The target is a DALR anticodon-binding domain-containing protein from Ichthyocystis.

Target sequence: PTSRVLLVHIAEFPDVLKKCSEELSPHALTHYLKELAAVFHGFYNAERVLSDDSIMRSIRMRIVMTTQQVLRTGFKILGISAPKQM

Starting minibinder: SELSDEELIRGAEDFVEAMQNDPEFAKRAKMLEEAAEGKEELSEEEKKENRKKARETLKNLRAILEELEKDPELSKKFLGDGDLKELMDAVDAQ

The two are predicted to dock like this:
């Protein structure tokens, strides 16, 4: 399922961040973030995140928040202004 | 202050849209790649902050996987036939 793909992709972030920090590999970070966005898009389109099932919704929202934290961190490293909610 | 679920989702979608449609993202990424070719290094403070964010990501991910571990039905819904233990081991190895 798309949620598995997204979770596996999120798990790669620490290695990507290490490469960016220690090996001066910003290309790896930009590539990773583009892939993450594509995978998140597939997850959101395939999953009903705002489900009435409170357990499913809670877990899906944790996945959304973790994805957003990764994206926000990546944008900060690249020096790009983060979008605001609202 | 606390954001609603809808606002949090909108925030994540805004990041996706920025990556797809904002020439500033492509321009900044190219500038950073060029700076790396000049062999500038991140400061020790920046490296430390990055490690902290990596640990935060792993902690958040681990918490999700622990919830799935409690209920085989949830694990199947989110991971399908994927191996929960394998993913947890990969997270813990980092």

All structures and effects on binding described here are computed predictions, not laboratory measurements.

## Round 1: positions 8, 33 and 82

We change the binder's leucine 8 to valine, glutamate 33 to glutamine and glycine 82 to aspartate. Leu8 rests on the target's Met61 and Met65, Glu33 touches its Pro26 and hydrogen-bonds to its His27, and Gly82 grazes its Arg4. Is this set favourable or unfavourable?

Neither; the prediction looks neutral, and the starting design remains the running best. Asp82 forms a salt bridge with Arg4, but Val8 loses Met65 and Gln33 loses the hydrogen bond. Gains and losses may cancel.

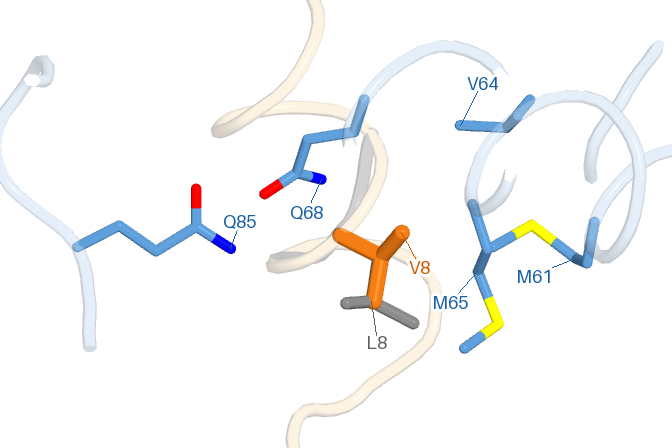
Leucine 8 to valine, with the old side chain gray, the new one orange, and target Met61, Val64, Met65, Gln68 and Gln85 blue. Only one of the repeated predictions is pictured each time, with dashes for its possible hydrogen bonds; some don't hold up in repeat predictions, and the text doesn't count them.

## Round 2: positions 29 and 40

Binder Ala29, in helix 2, touches target Thr30, while Glu40, in a loop, just reaches target Leu24. What would you expect from alanine 29 to aspartate with glutamate 40 to tryptophan?

Expect roughly unchanged binding, so neither is kept. Asp29 meets target Lys34, and Trp40 spreads over target Cys20, Leu24, Ser25, Pro26 and Ile77. However, the binder shifts and sheds some helix 1 contacts, perhaps offsetting the new packing.

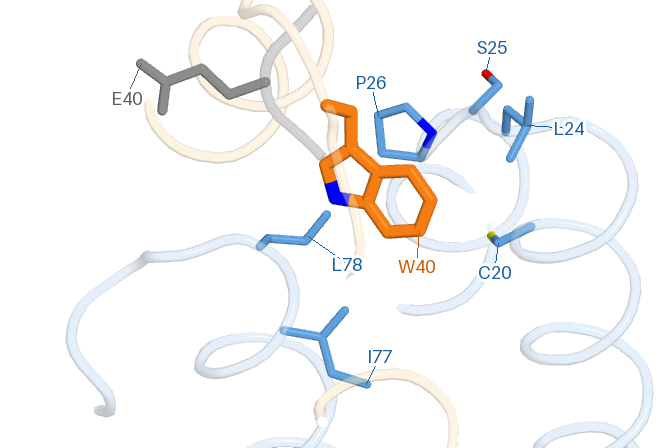
Glutamate 40 to tryptophan near target Cys20, Leu24, Pro26 and Ile77, with the old binder overlaid on the new pose.

## Round 3: positions 16 and 94

Binder Val16 sits against target Ala37 and Phe40. The binder's last residue, Gln94, touches target Pro14 and hydrogen-bonds to the backbone of target Ala11. Suppose we change valine 16 to isoleucine and glutamine 94 to leucine. What happens?

Binding is predicted to weaken, and both are dropped. Ile16 adds target Leu71, but leucine's side chain cannot hydrogen-bond to Ala11. That loss may be responsible, though neither mutation is tested alone.

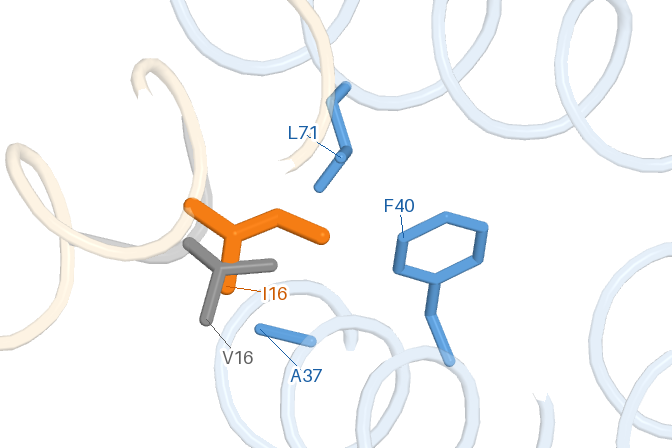
Valine 16 to isoleucine beside target Ala37, Phe40 and Leu71.

## Round 4: position 74

Leu74, in binder helix 4, lies on target Ile55 and Ile59. Does leucine 74 to valine make a stronger or weaker binder than the running best?

Neither; it is predicted to be about on par, and leucine stays. Valine touches target Met56 instead, suggesting that one hydrophobic contact can substitute for another here.

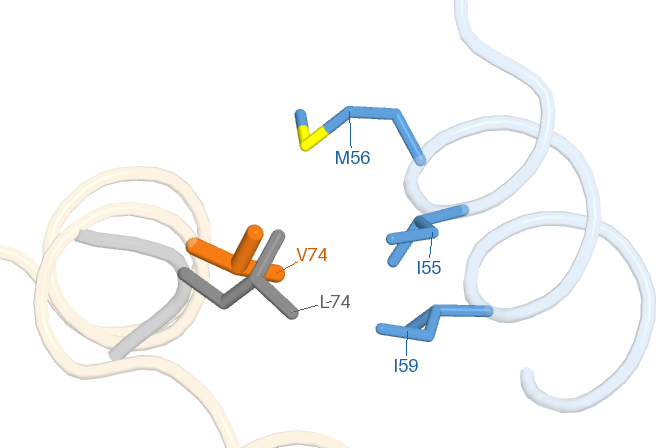
Leucine 74 to valine beside target Ile55, Met56 and Ile59.

## Round 5: positions 8, 11 and 19

Along binder helix 1, we change leucine 8 to tryptophan, glycine 11 to serine and methionine 19 to phenylalanine. Leu8 contacts target Met61 and Met65, Gly11 skims target Gln68 and Gln85, and Met19 lies among target Leu33, Lys34, Ala37 and Phe75. Harmful or helpful?

Helpful, the prediction says, and all three enter the running best. Trp8 keeps both methionines and reaches Gln68, to which Ser11 now hydrogen-bonds. Phe19 retains only Leu33 and Phe75. The closer fit around Gln68 plausibly helps, but no single mutation can take the credit.

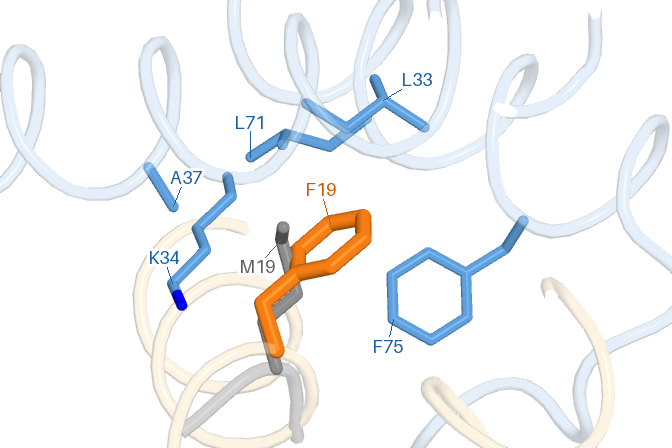
Methionine 19 to phenylalanine among target Leu33, Lys34, Ala37, Leu71 and Phe75.

## Round 6: position 7

Binder Glu7, in helix 1, leans on target Met86. Is glutamate 7 to aspartate favourable or unfavourable?

Unfavourable, as modelled, so glutamate stays. Aspartate has the same charge but makes no lasting target contact. It is probably too short, and it also tends to suit helices less well.

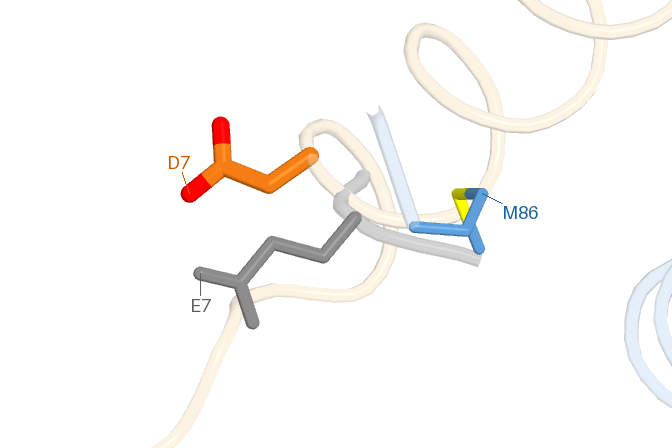
Glutamate 7 to aspartate near target Met86.

## Round 7: positions 29 and 78

Binder Ala29 touches target Thr30. Phe78, in binder helix 4, nestles among target Met56, Ile59, Arg60 and Ile63, with backbone hydrogen bonds to target Ser3 and Arg4. What would you expect from alanine 29 to leucine with phenylalanine 78 to serine?

Expect weaker binding; the pair is discarded. Leu29 moves to target Ile80, while Ser78 keeps only the bond to Ser3. Removing the ring from a largely hydrophobic patch is the likelier cause, although Leu29 may contribute.

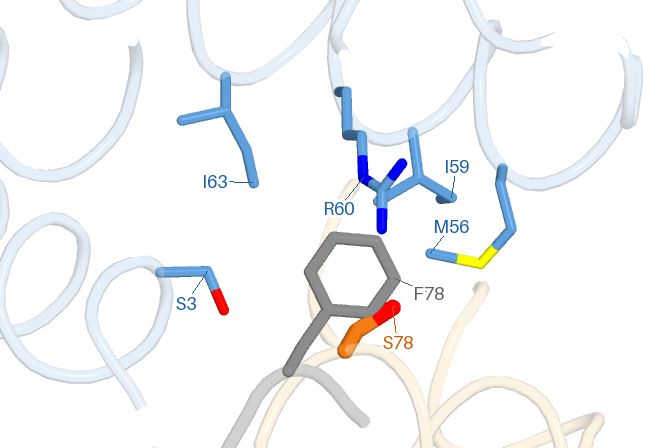
Phenylalanine 78 to serine beside target Ser3, Met56, Ile59, Arg60 and Ile63.

## Round 8: positions 8, 19 and 63

Binder Trp8 covers target Met61, Met65 and Gln68, Phe19 touches target Leu33 and Phe75, and Ala63 brushes target Arg62. Suppose we change tryptophan 8 to glycine, phenylalanine 19 to methionine and alanine 63 to glutamate. What happens?

Predicted binding weakens, and the running best stands. Glu63 forms a salt bridge with Arg62, but Met19 holds only Phe75, Gly8 hardly reaches Met61, and nearby binder residues lose target Val49 and Leu50. Glycine may loosen this end of helix 1.

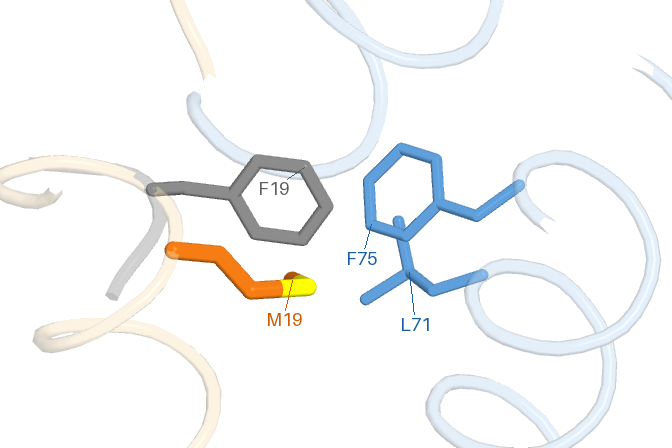
Phenylalanine 19 to methionine near target Leu71 and Phe75, with the old binder overlaid on the new pose.

## Round 9: positions 42 and 74

The binder's loop residue Leu42 touches target Ser21, and Leu74 rests on target Ile55 and Ile59. Does leucine 42 to phenylalanine with leucine 74 to isoleucine give a stronger or weaker binder?

Neither; computed binding is about level, and the pair is not adopted. Phe42 adds target Cys20 and Ile77, while Ile74 trades Ile59 for target Met56. The effects could be small or could oppose each other.

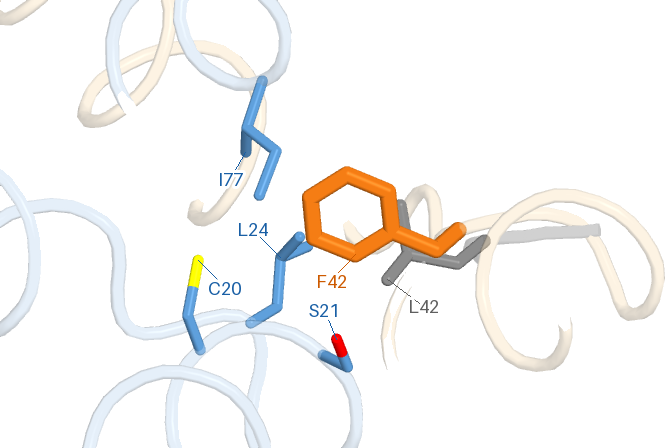
Leucine 42 to phenylalanine beside target Cys20, Ser21, Leu24 and Ile77.

## Round 10: position 42

Binder Leu42 still lies against target Ser21. Is leucine 42 to methionine harmful or helpful?

Neither, by the prediction, so leucine remains. Methionine likewise touches just Ser21, apparently doing much the same job.

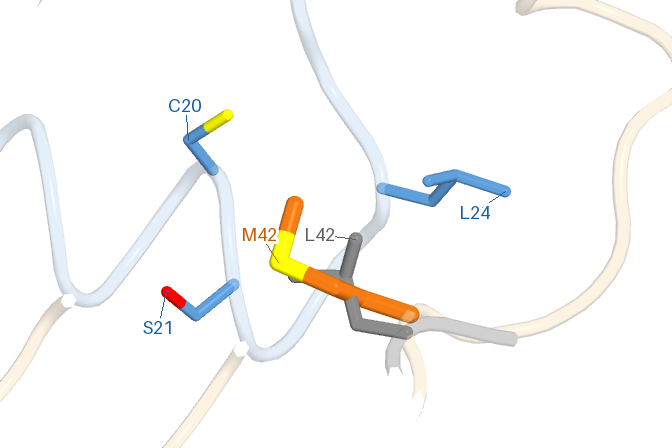
Leucine 42 to methionine beside target Cys20, Ser21 and Leu24.

## Round 11: position 24

Glu24, in binder helix 2, has no consistent partner on the target. Is glutamate 24 to leucine favourable or unfavourable?

It looks neutral in the prediction and is not kept. Leucine finds no partner either, probably because this position lies outside the interface.

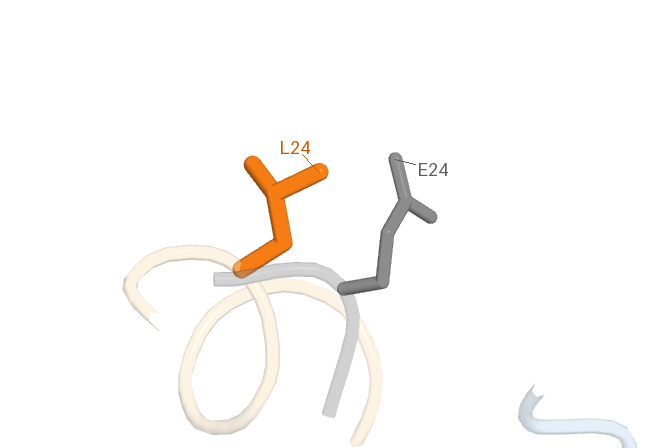
Glutamate 24 to leucine, with no target residue close enough to draw.

## Round 12: position 42

Return to binder Leu42 and its contact with target Ser21. What would you expect from leucine 42 to phenylalanine on its own?

Expect stronger binding; Phe42 joins the running best. The ring spans target Cys20, Ser21 and Ile77, and this broader packing probably helps. Nearby, binder Lys47 now touches target Glu22, and binder Arg51 forms a salt bridge with it. Those Glu22 contacts do not appear in round 9, where Ile74 may have masked the benefit.

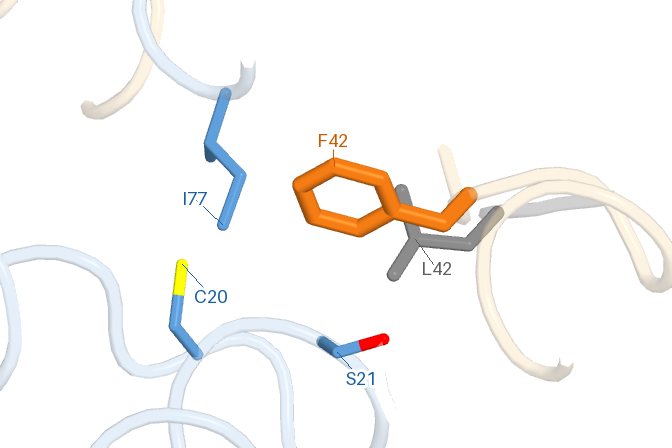
Leucine 42 to phenylalanine beside target Cys20, Ser21 and Ile77.

## Round 13: positions 50 and 53

In binder helix 3, Asn50 touches target Leu17 and Ser21, hydrogen-bonding to the latter, and Lys53 lies on target Thr73. Suppose we change asparagine 50 to aspartate and lysine 53 to phenylalanine. What happens?

Predicted binding falls sharply, and both are rejected. Asp50 keeps the hydrogen bond but loses the packing. Phe53 adds target Ile77, while binder Phe42 loses it. A partly buried charge or competition between the rings could be responsible.

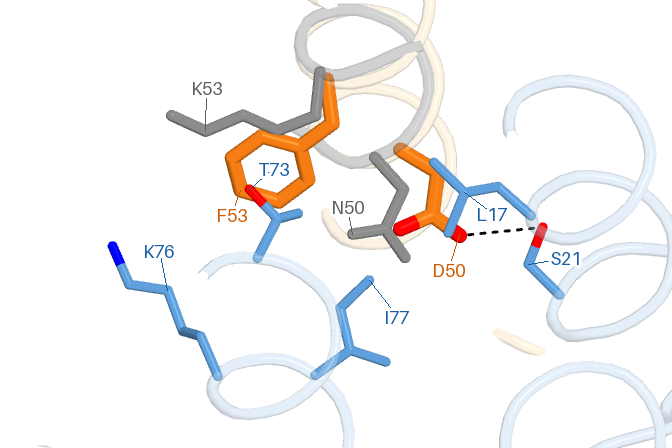
Asparagine 50 to aspartate and lysine 53 to phenylalanine near target Leu17, Ser21, Thr73 and Ile77.

## Round 14: position 42

Binder Phe42 covers target Cys20, Ser21 and Ile77. Does phenylalanine 42 to glutamine make a stronger or weaker binder?

Weaker, as computed, so phenylalanine stays. Glutamine only grazes Ser21 and Ile77, and the helix 3 contacts with target Glu22 vanish. This supports the idea that the ring steadies its neighbourhood.

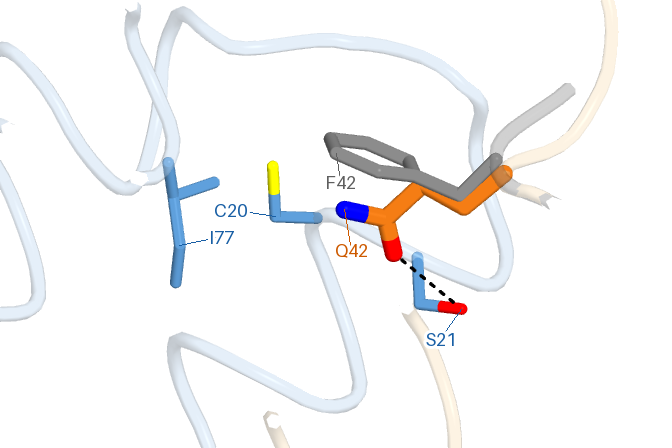
Phenylalanine 42 to glutamine beside target Cys20, Ser21 and Ile77.

## Round 15: positions 5 and 53

Binder Asp5 forms a salt bridge with target Arg57 and touches target Met61, while Lys53 contacts target Thr73. Is aspartate 5 to leucine with lysine 53 to histidine harmful or helpful?

Harmful, the prediction suggests, and neither is kept. His53 still touches Thr73. Leu5 meets Arg57 but cannot pair with its charge, and helix 1 loses target Val49 and Leu50. The salt bridge may be anchoring that end of the helix.

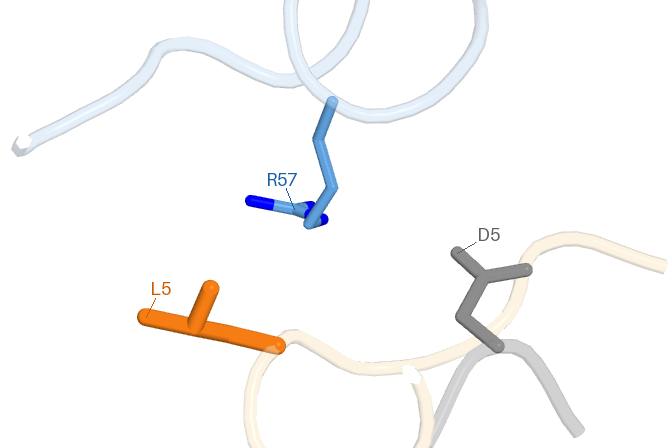
Aspartate 5 to leucine near target Arg57, with the old binder overlaid on the new pose.

## Round 16: position 64

Ile64, in binder helix 3, fits against target Leu7, Arg62 and Ile63. Is isoleucine 64 to valine favourable or unfavourable?

It is predicted to be unfavourable, so isoleucine remains. Valine, one carbon smaller, keeps Arg62 and Ile63 but misses Leu7, probably leaving a gap.

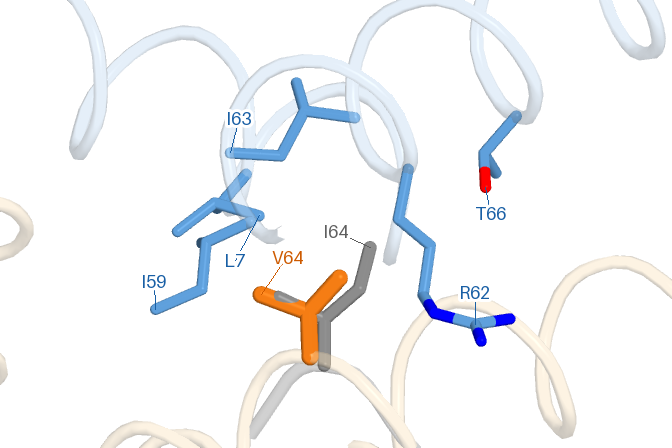
Isoleucine 64 to valine among target Leu7, Ile59, Arg62, Ile63 and Thr66.

## Round 17: positions 19 and 32

In the running best, Phe19 touches target Leu33, and Leu32, in helix 2, touches target Pro26. What would you expect from phenylalanine 19 to valine with leucine 32 to phenylalanine?

Expect stronger binding; both are carried forward. Val19 meets target Lys34, Ala37 and Phe75, while binder Phe25 gains target Leu33 and Lys34. Phe32 reaches across target Cys20, Pro26, Leu29, Ile77 and Leu78. The ring may fill this hydrophobic patch while valine makes room for its neighbours, but their contributions cannot be separated.

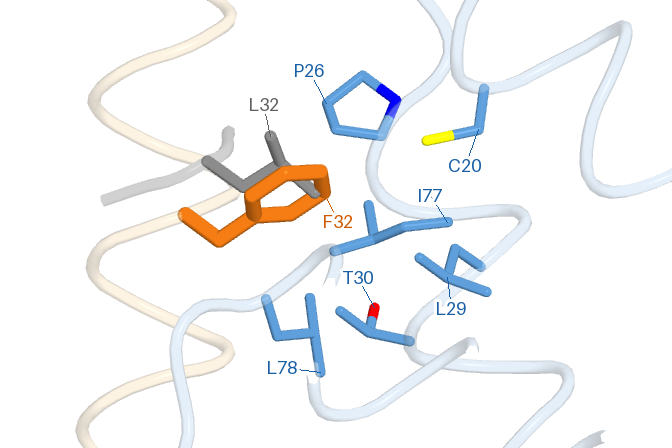
Leucine 32 to phenylalanine among target Cys20, Pro26, Leu29, Ile77 and Leu78.

## What does this target want?

The best design combines leucine 8 to tryptophan, glycine 11 to serine, methionine 19 to valine, leucine 32 to phenylalanine and leucine 42 to phenylalanine. It is predicted to bind far better than the starting design.

Final sequence: SELSDEEWIRSAEDFVEAVQNDPEFAKRAKMFEEAAEGKEEFSEEEKKENRKKARETLKNLRAILEELEKDPELSKKFLGDGDLKELMDAVDAQ

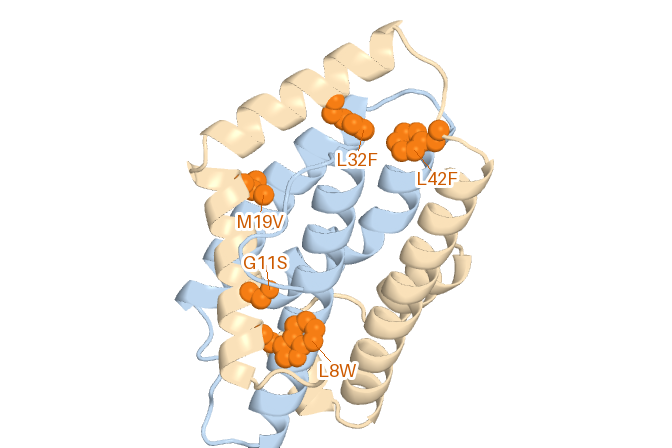
The final complex, with the target pale blue, the binder pale orange and side chains that differ from the start as orange spheres.

The predictions favour aromatic rings at binder positions 32 and 42, around target Cys20 and Ile77. The evidence is cleanest at 42, where phenylalanine outdoes leucine, methionine only matches leucine, and glutamine falls short of the ring. In helix 1 they favour the reach of Glu7 and, from combined mutations, an acid at 5 facing target Arg57, a large hydrophobic residue at 8, a small hydrogen-bonding residue at 11 facing target Gln68, and valine at 19 alongside Phe32.

Elsewhere, binder Ile64 and probably Phe78 need their hydrophobic bulk near target Ile63. Binder Phe15 also packs extensively, though no round tests it, while positions 24 and 74 appear more tolerant.

The predictions argue against shortening side chains that just reach their partners, replacing bonded polar residues with leucine, and pairing an acid at 50 with a ring at 53. They favour a new contact most when the existing ones around it survive.